Mutating an antibody Fv against an MmcQ/YjbR family protein

The target was an MmcQ/YjbR family DNA-binding protein from the Terrabacteria group: MTYERFRRLCLAQPEAEQVETWGEATFRVRGRIFAIASPEGQSVSLKASLDDQAGLVAMDPKTFSPSAYTGRFGWVRVRLAGLGVELGEKLVRNAWERTAPRRLVGQNARRR

The starting design was an antibody Fv: VH: EVQLVESGGGLIQPGGSLRLSCVVSGFTVSSYAMSWIRQAPGKGLEWVSVIYRKGKTKYADSVKGRFTISRDSSQNTLYLQMNSLRAEDTAVYYCARIFLIIDAWGQGTLVTVSS VL: DIQMTQSPSPLSASVGDRVTITCQASQDIRSILNWYQQKPGKAPKLLIHDAADLAAGVPSRFSGSGSGTDFTFTISSLQPEDIATYYCQQIYKYTLTFGGGTKVEIK

Co-folded model of the target and the binder:
């Protein structure tokens, strides 16, 4: 997956916005961060759980590793070159769902 | 394992110069924003300088024009060149890796500026 | 520069007390605020990131809240091992600023 594809997936989430923080693109919903991407970077970081992080790392350790941004709390680092579009869409949506207010998550689920 | 080891601190007279080094391991020094943070004895934490991944630098107003942050990827080392040192520059200087949080700290190196 | 005003500056409390520390930013920093604990002779330790998210291994008696300019850090029941200085820290956009610190002491 390319950086621009990843950026578009993040911004497609309901009420998502991009906020630059120290040269990193941070993606936020209602002010809360769910993803980080460097414009020139080959890697991104996504909010997940410790269980999901462990599973992703076990499945593909070349693509997935703990993030430097709170990786000890389940944030996962993802090499974009190893990330397929379908899994990427799922991971971005899951990161958004873990971050957004419960009411907004419920509204999004009804639209699907 | 991520490690940051500062060195180069010591006793220096006002107006003097000193260069601090921070050797990093477990990552490439240019892959993250890197910062110097200081703490005067008995005082709070003070941000000093940053070098971003792309090489742009910024400085606190208290050190601007006197201090220079730099890095050398071949030696995996961060530097702080400190010129025109003043008594108020006396502090423990920490090397820090930044990824939206201060993700890792060194142990610090003491700089004492005294006549 | 974004200024961070932290209060109270020193704080004295008994074991079991609820401790509250506030931090005010000079401009809207969204939720881009961290809380650190520093014990004497040690480097600071991250407790809370993004205003309210606890770091791994941090006891649940610690919490954070707030957004915009006003932020609160709470210890619900103070323990002897919580003697430390606490700092808020913003990292909004291109600057990094610490609050002045709050030294917490046991009576």
């Amino acid at each position: 997956m390319t950086y621009e594809r990843f950026r578009r997936l993040c911004l497609a989430q309901p009420e998502a916005e991009q906020v630059e923080t120290w040269g990193e693109a941070t993606f936020r919903v209602r002010g809360r961060i769910f993803a980080i991407a460097s414009p020139e970077g080959q890697s991104v970081s996504l909010k997940a759980s410790l269980d999901d992080q462990a599973g992703l790392v076990a499945m593909d350790p070349k693509t997935f590793s703990p993030s430097a941004y709170t990786g000890r709390f389940g944030w996962v680092r993802v090499r974009l070159a190893g990330l397929g579009v379908e899994l990427g869409e799922k991971l971005v949506r899951n990161a958004w769902e873990r971050t957004a207010p419960r009411r907004l998550v419920g509204q999004n689920a009804r639209r699907r | 394992e991520v490690q940051l080891v500062e060195s180069g601190g010591g006793l220096i007279q006002p107006g003097g110069s000193l260069r601090l080094s921070c050797v990093v391991s477990g990552f490439t020094v240019s892959s993250y924003a890197m910062s110097w943070i200081r703490q005067a004895p008995g005082k709070g934490l003070e941000w000093v300088s940053v070098i971003y991944r792309k090489g742009k630098t910024k400085y606190a107003d208290s050190v601007k024009g006197r201090f220079t942050i730099s890095r050398d990827s071949s030696q995996n080392t961060l530097y702080l060149q400190m010129n025109s040192l003043r008594a108020e520059d006396t502090a423990v200087y920490y090397c820090a890796r930044i990824f939206l949080i201060i993700d890792a700290w060194g142990q610090g190196t003491l700089v004492t500026v005294s006549s | 520069d974004i200024q961070m005003t932290q209060s109270p500056s020193p704080l004295s409390a008994s074991v079991g007390d609820r401790v509250t520390i506030t931090c005010q930013a000079s401009q809207d920093i969204r939720s881009i605020l961290n809380w650190y604990q520093q014990k004497p002779g040690k480097a600071p330790k991250l407790l809370i990131h993004d205003a309210a998210d606890l770091a791994a291994g941090v006891p649940s008696r610690f919490s954070g809240s707030g957004s915009g300019t006003d932020f609160t850090f709470t210890i619900s029941s103070l323990q002897p091992e919580d003697i430390a200085t606490y700092y808020c820290q913003q990292i909004y956009k291109y600057t990094l600023t610490f609050g002045g610190g709050t030294k917490v002491e046991i009576k």

All structures and binding outcomes here were predicted by a model, not measured. Numbering is sequential along each chain. Antibody residues are marked heavy or light, and all others belong to the target.

In the starting design, heavy A33, Y52 and I98 and light I91 helped surround target W22. Heavy CDR3 lay against I36 and Y69, light CDR2 aspartates paired with R28, R32 and K47, and heavy R53 paired with E24 and E40. This design was the first running best, and each new design was built on the running best and compared with it.

1. Heavy R97N/L100Q was combined with light R30N/I32L. Heavy R97 had grazed A68, while heavy L100 had packed against T21, T26, I36 and Y69. Light R30 had formed a salt bridge with E17, and light I32 had touched R28. The design badly underperformed in silico and had no reliable pose. Lost hydrophobic packing or charge pairing may have contributed, but no mutation can be singled out.

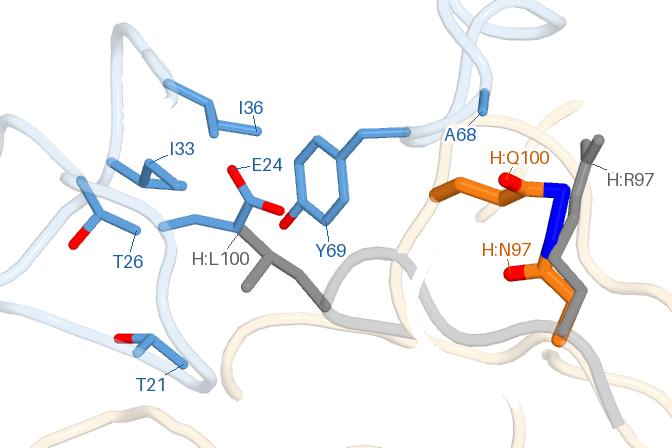
Heavy L100Q/R97N is overlaid on the starting pose near T21, T26, I36, A68 and Y69, with old side chains gray, new ones orange and target residues blue. The close-ups each come from a single predicted structure, whose polar contacts are dashed; a bond that most other predictions lack is treated as absent in the text.

2. Heavy K58Y replaced a CDR2 lysine that had no lasting target contact. It was predicted to weaken binding greatly. The complex could not be modelled with confidence, which the contacts do not explain.

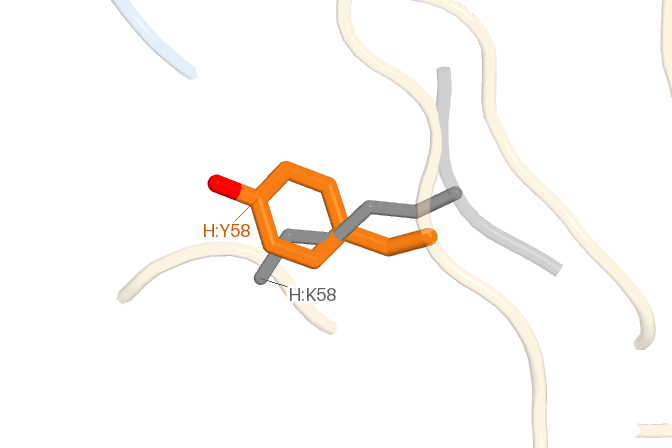
Heavy K58Y is shown with no target residue close enough to draw.

3. Light I91Y changed a CDR3 residue that rested against W22. This design fell far below the running best in silico. No dependable pose emerged, perhaps because the larger ring did not fit beside the tryptophan.

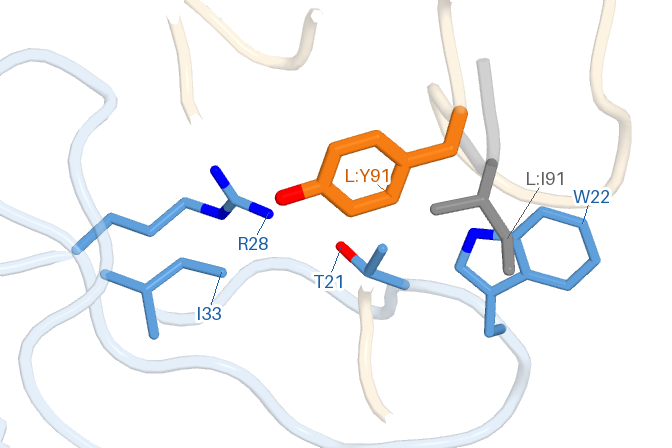
Light I91Y is shown with T21, W22, R28 and I33.

4. Heavy A33F/Y52L/K58Y/I98T altered a W22 neighbour in each heavy CDR, along with the noncontacting lysine. The combination was predicted to strengthen binding and became the running best. Heavy F33 packed against W22 and E24, heavy L52 and T98 stayed on W22, and the backbones of heavy F33 and T98 hydrogen-bonded to Y69, which left light H49. Better enclosure of W22 and anchoring of Y69 may explain the gain, though credit belongs to the set. Heavy K58Y, damaging alone, was tolerated in this company.

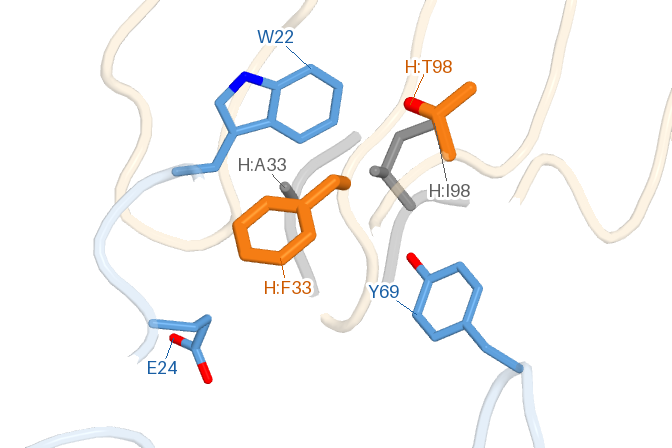
Heavy A33F/I98T is shown with W22, E24 and Y69.

5. Light S31D changed a CDR1 serine whose backbone hydrogen-bonded to that of G31. Predicted binding weakened sharply. The aspartate gained a salt bridge with R32, but the backbone bond disappeared, and light D50 lost its polar links to R28, R32 and I33. The new charge probably competed with an existing network.

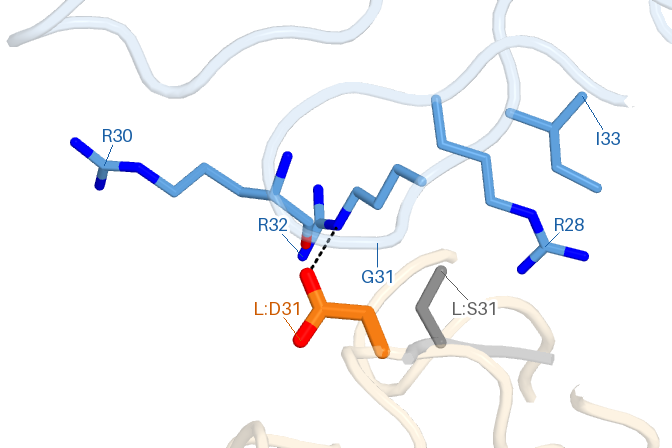
Light S31D is shown with target R28, G31, R32 and I33.

6. Heavy Y32F/F33L/D103P came with light Y92A. Heavy Y32 had touched A68 and Y69; heavy F33, W22, E24 and Y69; heavy D103, Y69; and light Y92, V19. The design underperformed in silico. Heavy L33 kept only W22, while heavy P103 and light A92 hardly reached the target, suggesting a shared cost from thinner packing.

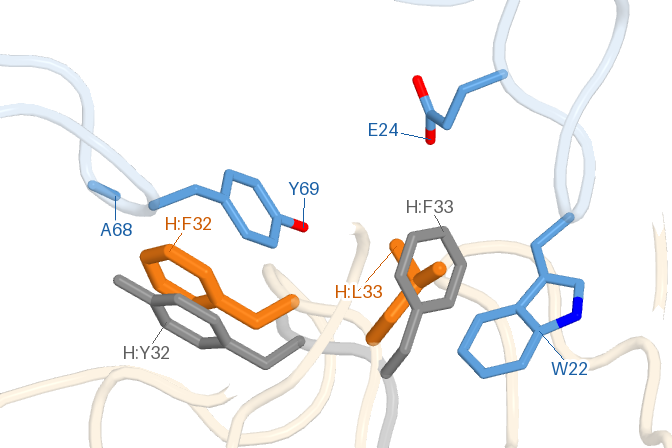
Heavy F33L/Y32F is shown with W22, E24, A68 and Y69.

7. Light D53P replaced the CDR2 aspartate paired with R32 and K47. The mutation was predicted to weaken binding. Proline made no lasting contact, and light D50 lost its bonds to R32 and I33. Removing the charge and constraining the backbone may both have hurt.

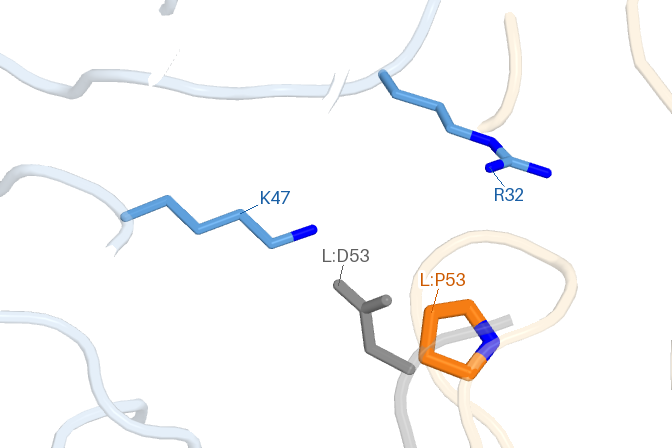
Light D53P is shown with target R32 and K47.

8. Light A55G removed a CDR2 methyl group that lay against F73. Predicted binding was essentially unchanged, and the alanine stayed. Glycine only brushed F73, but light A56 picked up that contact and may have compensated.

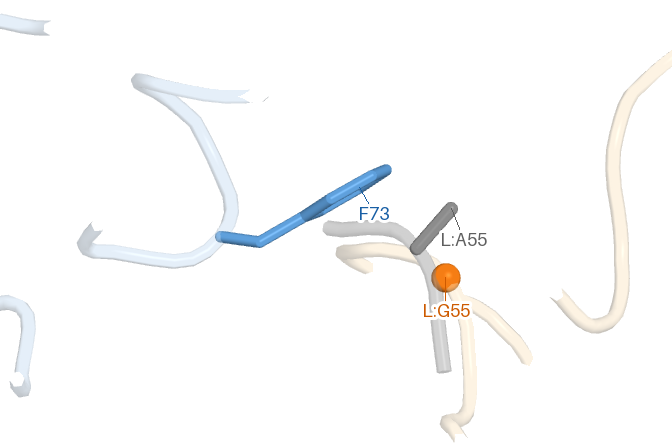
Light A55G is shown with F73.

9. Heavy F99N replaced a CDR3 ring nestled among T21, E24, I36 and Y69. The design underperformed by a wide margin in silico and could not be placed reliably. A small polar amide probably could not reproduce the ring's broad packing.

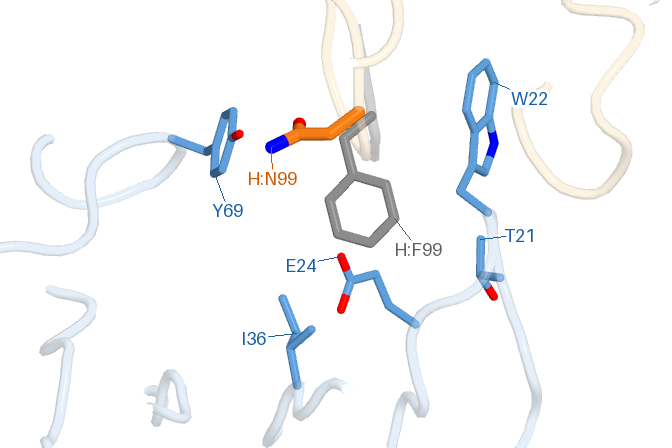
Heavy F99N is shown with T21, W22, E24, I36 and Y69.

10. Heavy Y32F/D103G was joined by light S31K/Y94R. Heavy Y32 had touched A68 and Y69, and heavy D103 had touched Y69. Light S31 had bonded to G31, and light Y94 to W22. Together the mutations were predicted to weaken binding. Heavy F32 and light R94 preserved their positions' contacts, but heavy G103 left the target and light K31 lost the backbone bond. Those losses, with looser heavy CDR3 packing, are plausible causes.

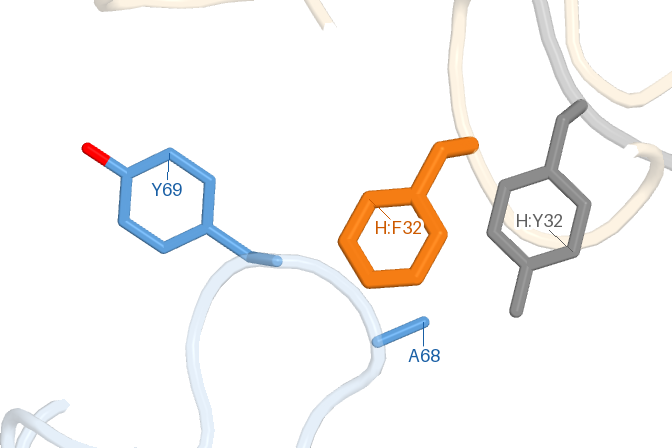
Heavy Y32F is shown with A68 and Y69.

11. Heavy F33R exchanged the CDR1 ring lying on W22 and E24 for a positive charge. It underperformed in silico. Arginine formed a salt bridge with E24 and bonded to the W22 backbone, yet neither it nor heavy T98 hydrogen-bonded to Y69. That anchoring apparently mattered more than the added charge pair.

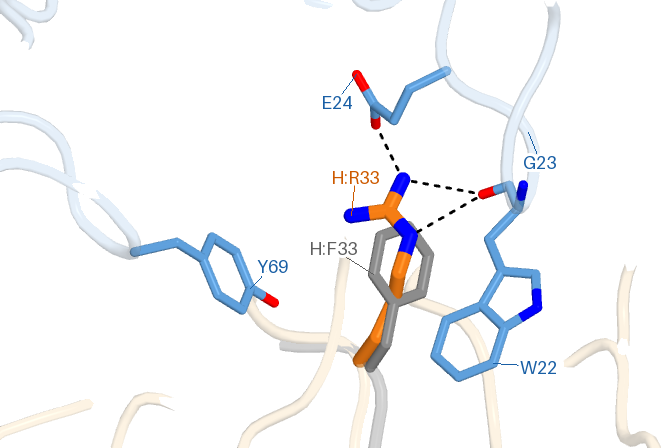
Heavy F33R is shown with W22, G23, E24 and Y69.

12. Light Y94N changed a CDR3 residue that met W22 through packing and a backbone hydrogen bond. This design outperformed the running best in silico and replaced it. Asparagine kept those contacts and added a hydrogen bond to the W22 backbone, although light K93 lost its own. Heavy Y58 also reached W22. The compact amide may have fitted this target loop better.

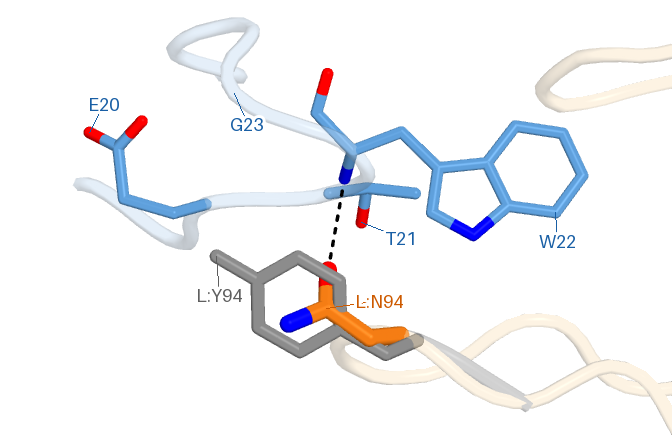
Light Y94N is shown with E20, T21, W22 and G23.

13. Heavy Y32A/T98E/L100F/D103S altered CDR1 and CDR3. Heavy Y32, T98 and D103 had all contacted Y69, heavy T98 had also touched W22, and heavy L100 had lain on T21, T26 and I36. Predicted binding was much weaker. Heavy F100 added I33 and heavy E98 bonded to W22, but the backbone bonds to Y69 vanished and heavy F99 lost T21 and E24. The set probably unsettled the centre of the interface.

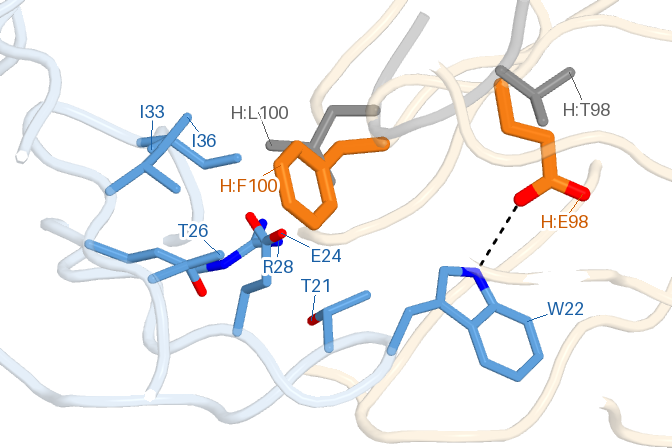
Heavy L100F/T98E is shown with target T21, W22, T26, I33 and I36.

14. Light S31A removed the hydroxyl from a serine that touched G31 and R32 and bonded to the G31 backbone. It was predicted to strengthen binding and was carried forward. Alanine held the same contacts, while heavy I101 reached T70 and light K93 regained its backbone bond with W22. Small size seems to suit this position, though the local contacts do not explain alanine's advantage.

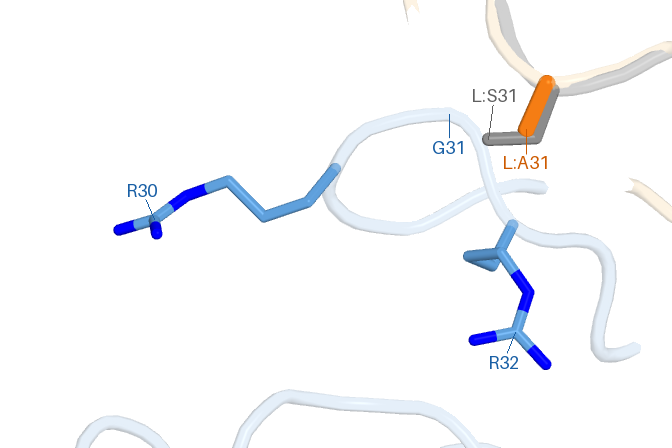
Light S31A is shown with target R30, G31 and R32.

15. Light I32S replaced a CDR1 isoleucine that leaned on R28. The design outperformed in silico and became the running best. Serine hydrogen-bonded to R28, heavy F99 reached W22, and heavy L100 reached I33. A small polar partner may suit the arginine better, even though light D50 lost its salt bridge to R28 and a bond to R32, and light N94 lost its added bond.

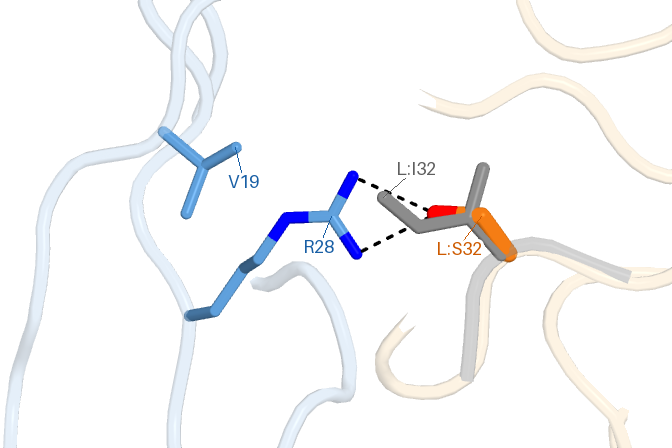
Light I32S is shown with V19 and R28.

16. Light A31W put a large ring where alanine had touched G31 and R32 and bonded to the G31 backbone. It was predicted to weaken binding severely. Tryptophan bonded to the backbone of target R30 instead, and light D50 lost its hold on R32 and I33. The bulk probably displaced the neighbouring loops.

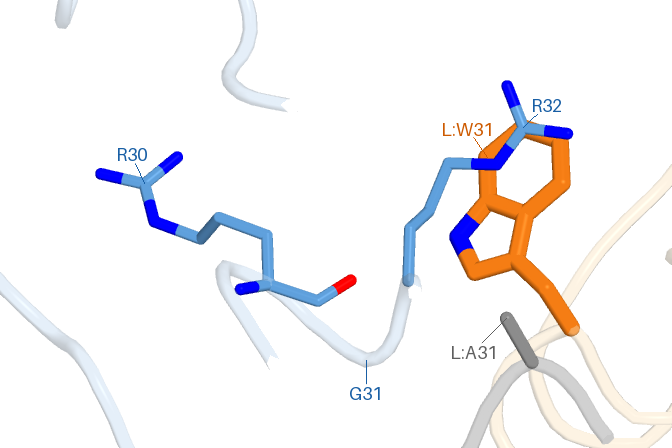
Light A31W is shown with target R30, G31 and R32.

The best design overall was design 15, carrying heavy A33F/Y52L/K58Y/I98T and light S31A/I32S/Y94N. It far outperformed the start in silico and had a confidently predicted interface.

Its sequence was: VH: EVQLVESGGGLIQPGGSLRLSCVVSGFTVSSYFMSWIRQAPGKGLEWVSVILRKGKTYYADSVKGRFTISRDSSQNTLYLQMNSLRAEDTAVYYCARTFLIIDAWGQGTLVTVSS VL: DIQMTQSPSPLSASVGDRVTITCQASQDIRASLNWYQQKPGKAPKLLIHDAADLAAGVPSRFSGSGSGTDFTFTISSLQPEDIATYYCQQIYKNTLTFGGGTKVEIK

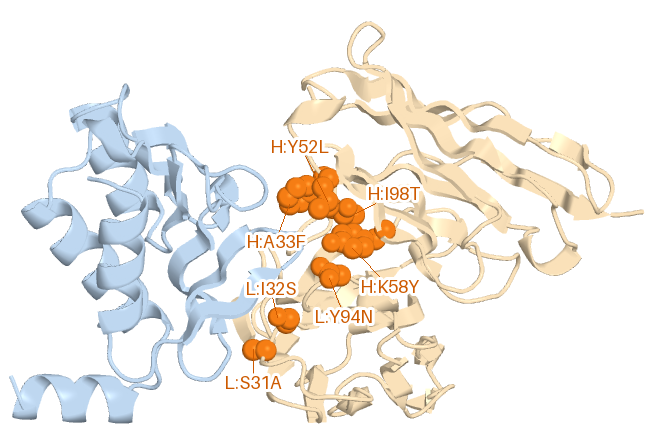
The final complex is shown with the target pale blue, the antibody pale orange and the mutated side chains as orange spheres.

The predictions favored a largely hydrophobic enclosure for target W22, including phenylalanine at heavy 33 and 99 and isoleucine at light 91. They favored designs with backbone hydrogen bonds from heavy F33 and T98 to Y69, and with heavy L100 beside I36, although heavy 98 and 100 were never changed alone. Facing the target's basic patch, they favored keeping light D53 and the contacts of light D50 with R32 and I33. Compact residues did best at light 31, 32 and 94: alanine against G31, serine beside R28 and asparagine at W22. The predictions disfavored bulk or charge at light 31, tyrosine at light 91, a small polar residue at heavy 99, and new salt bridges gained at the expense of backbone hydrogen bonds.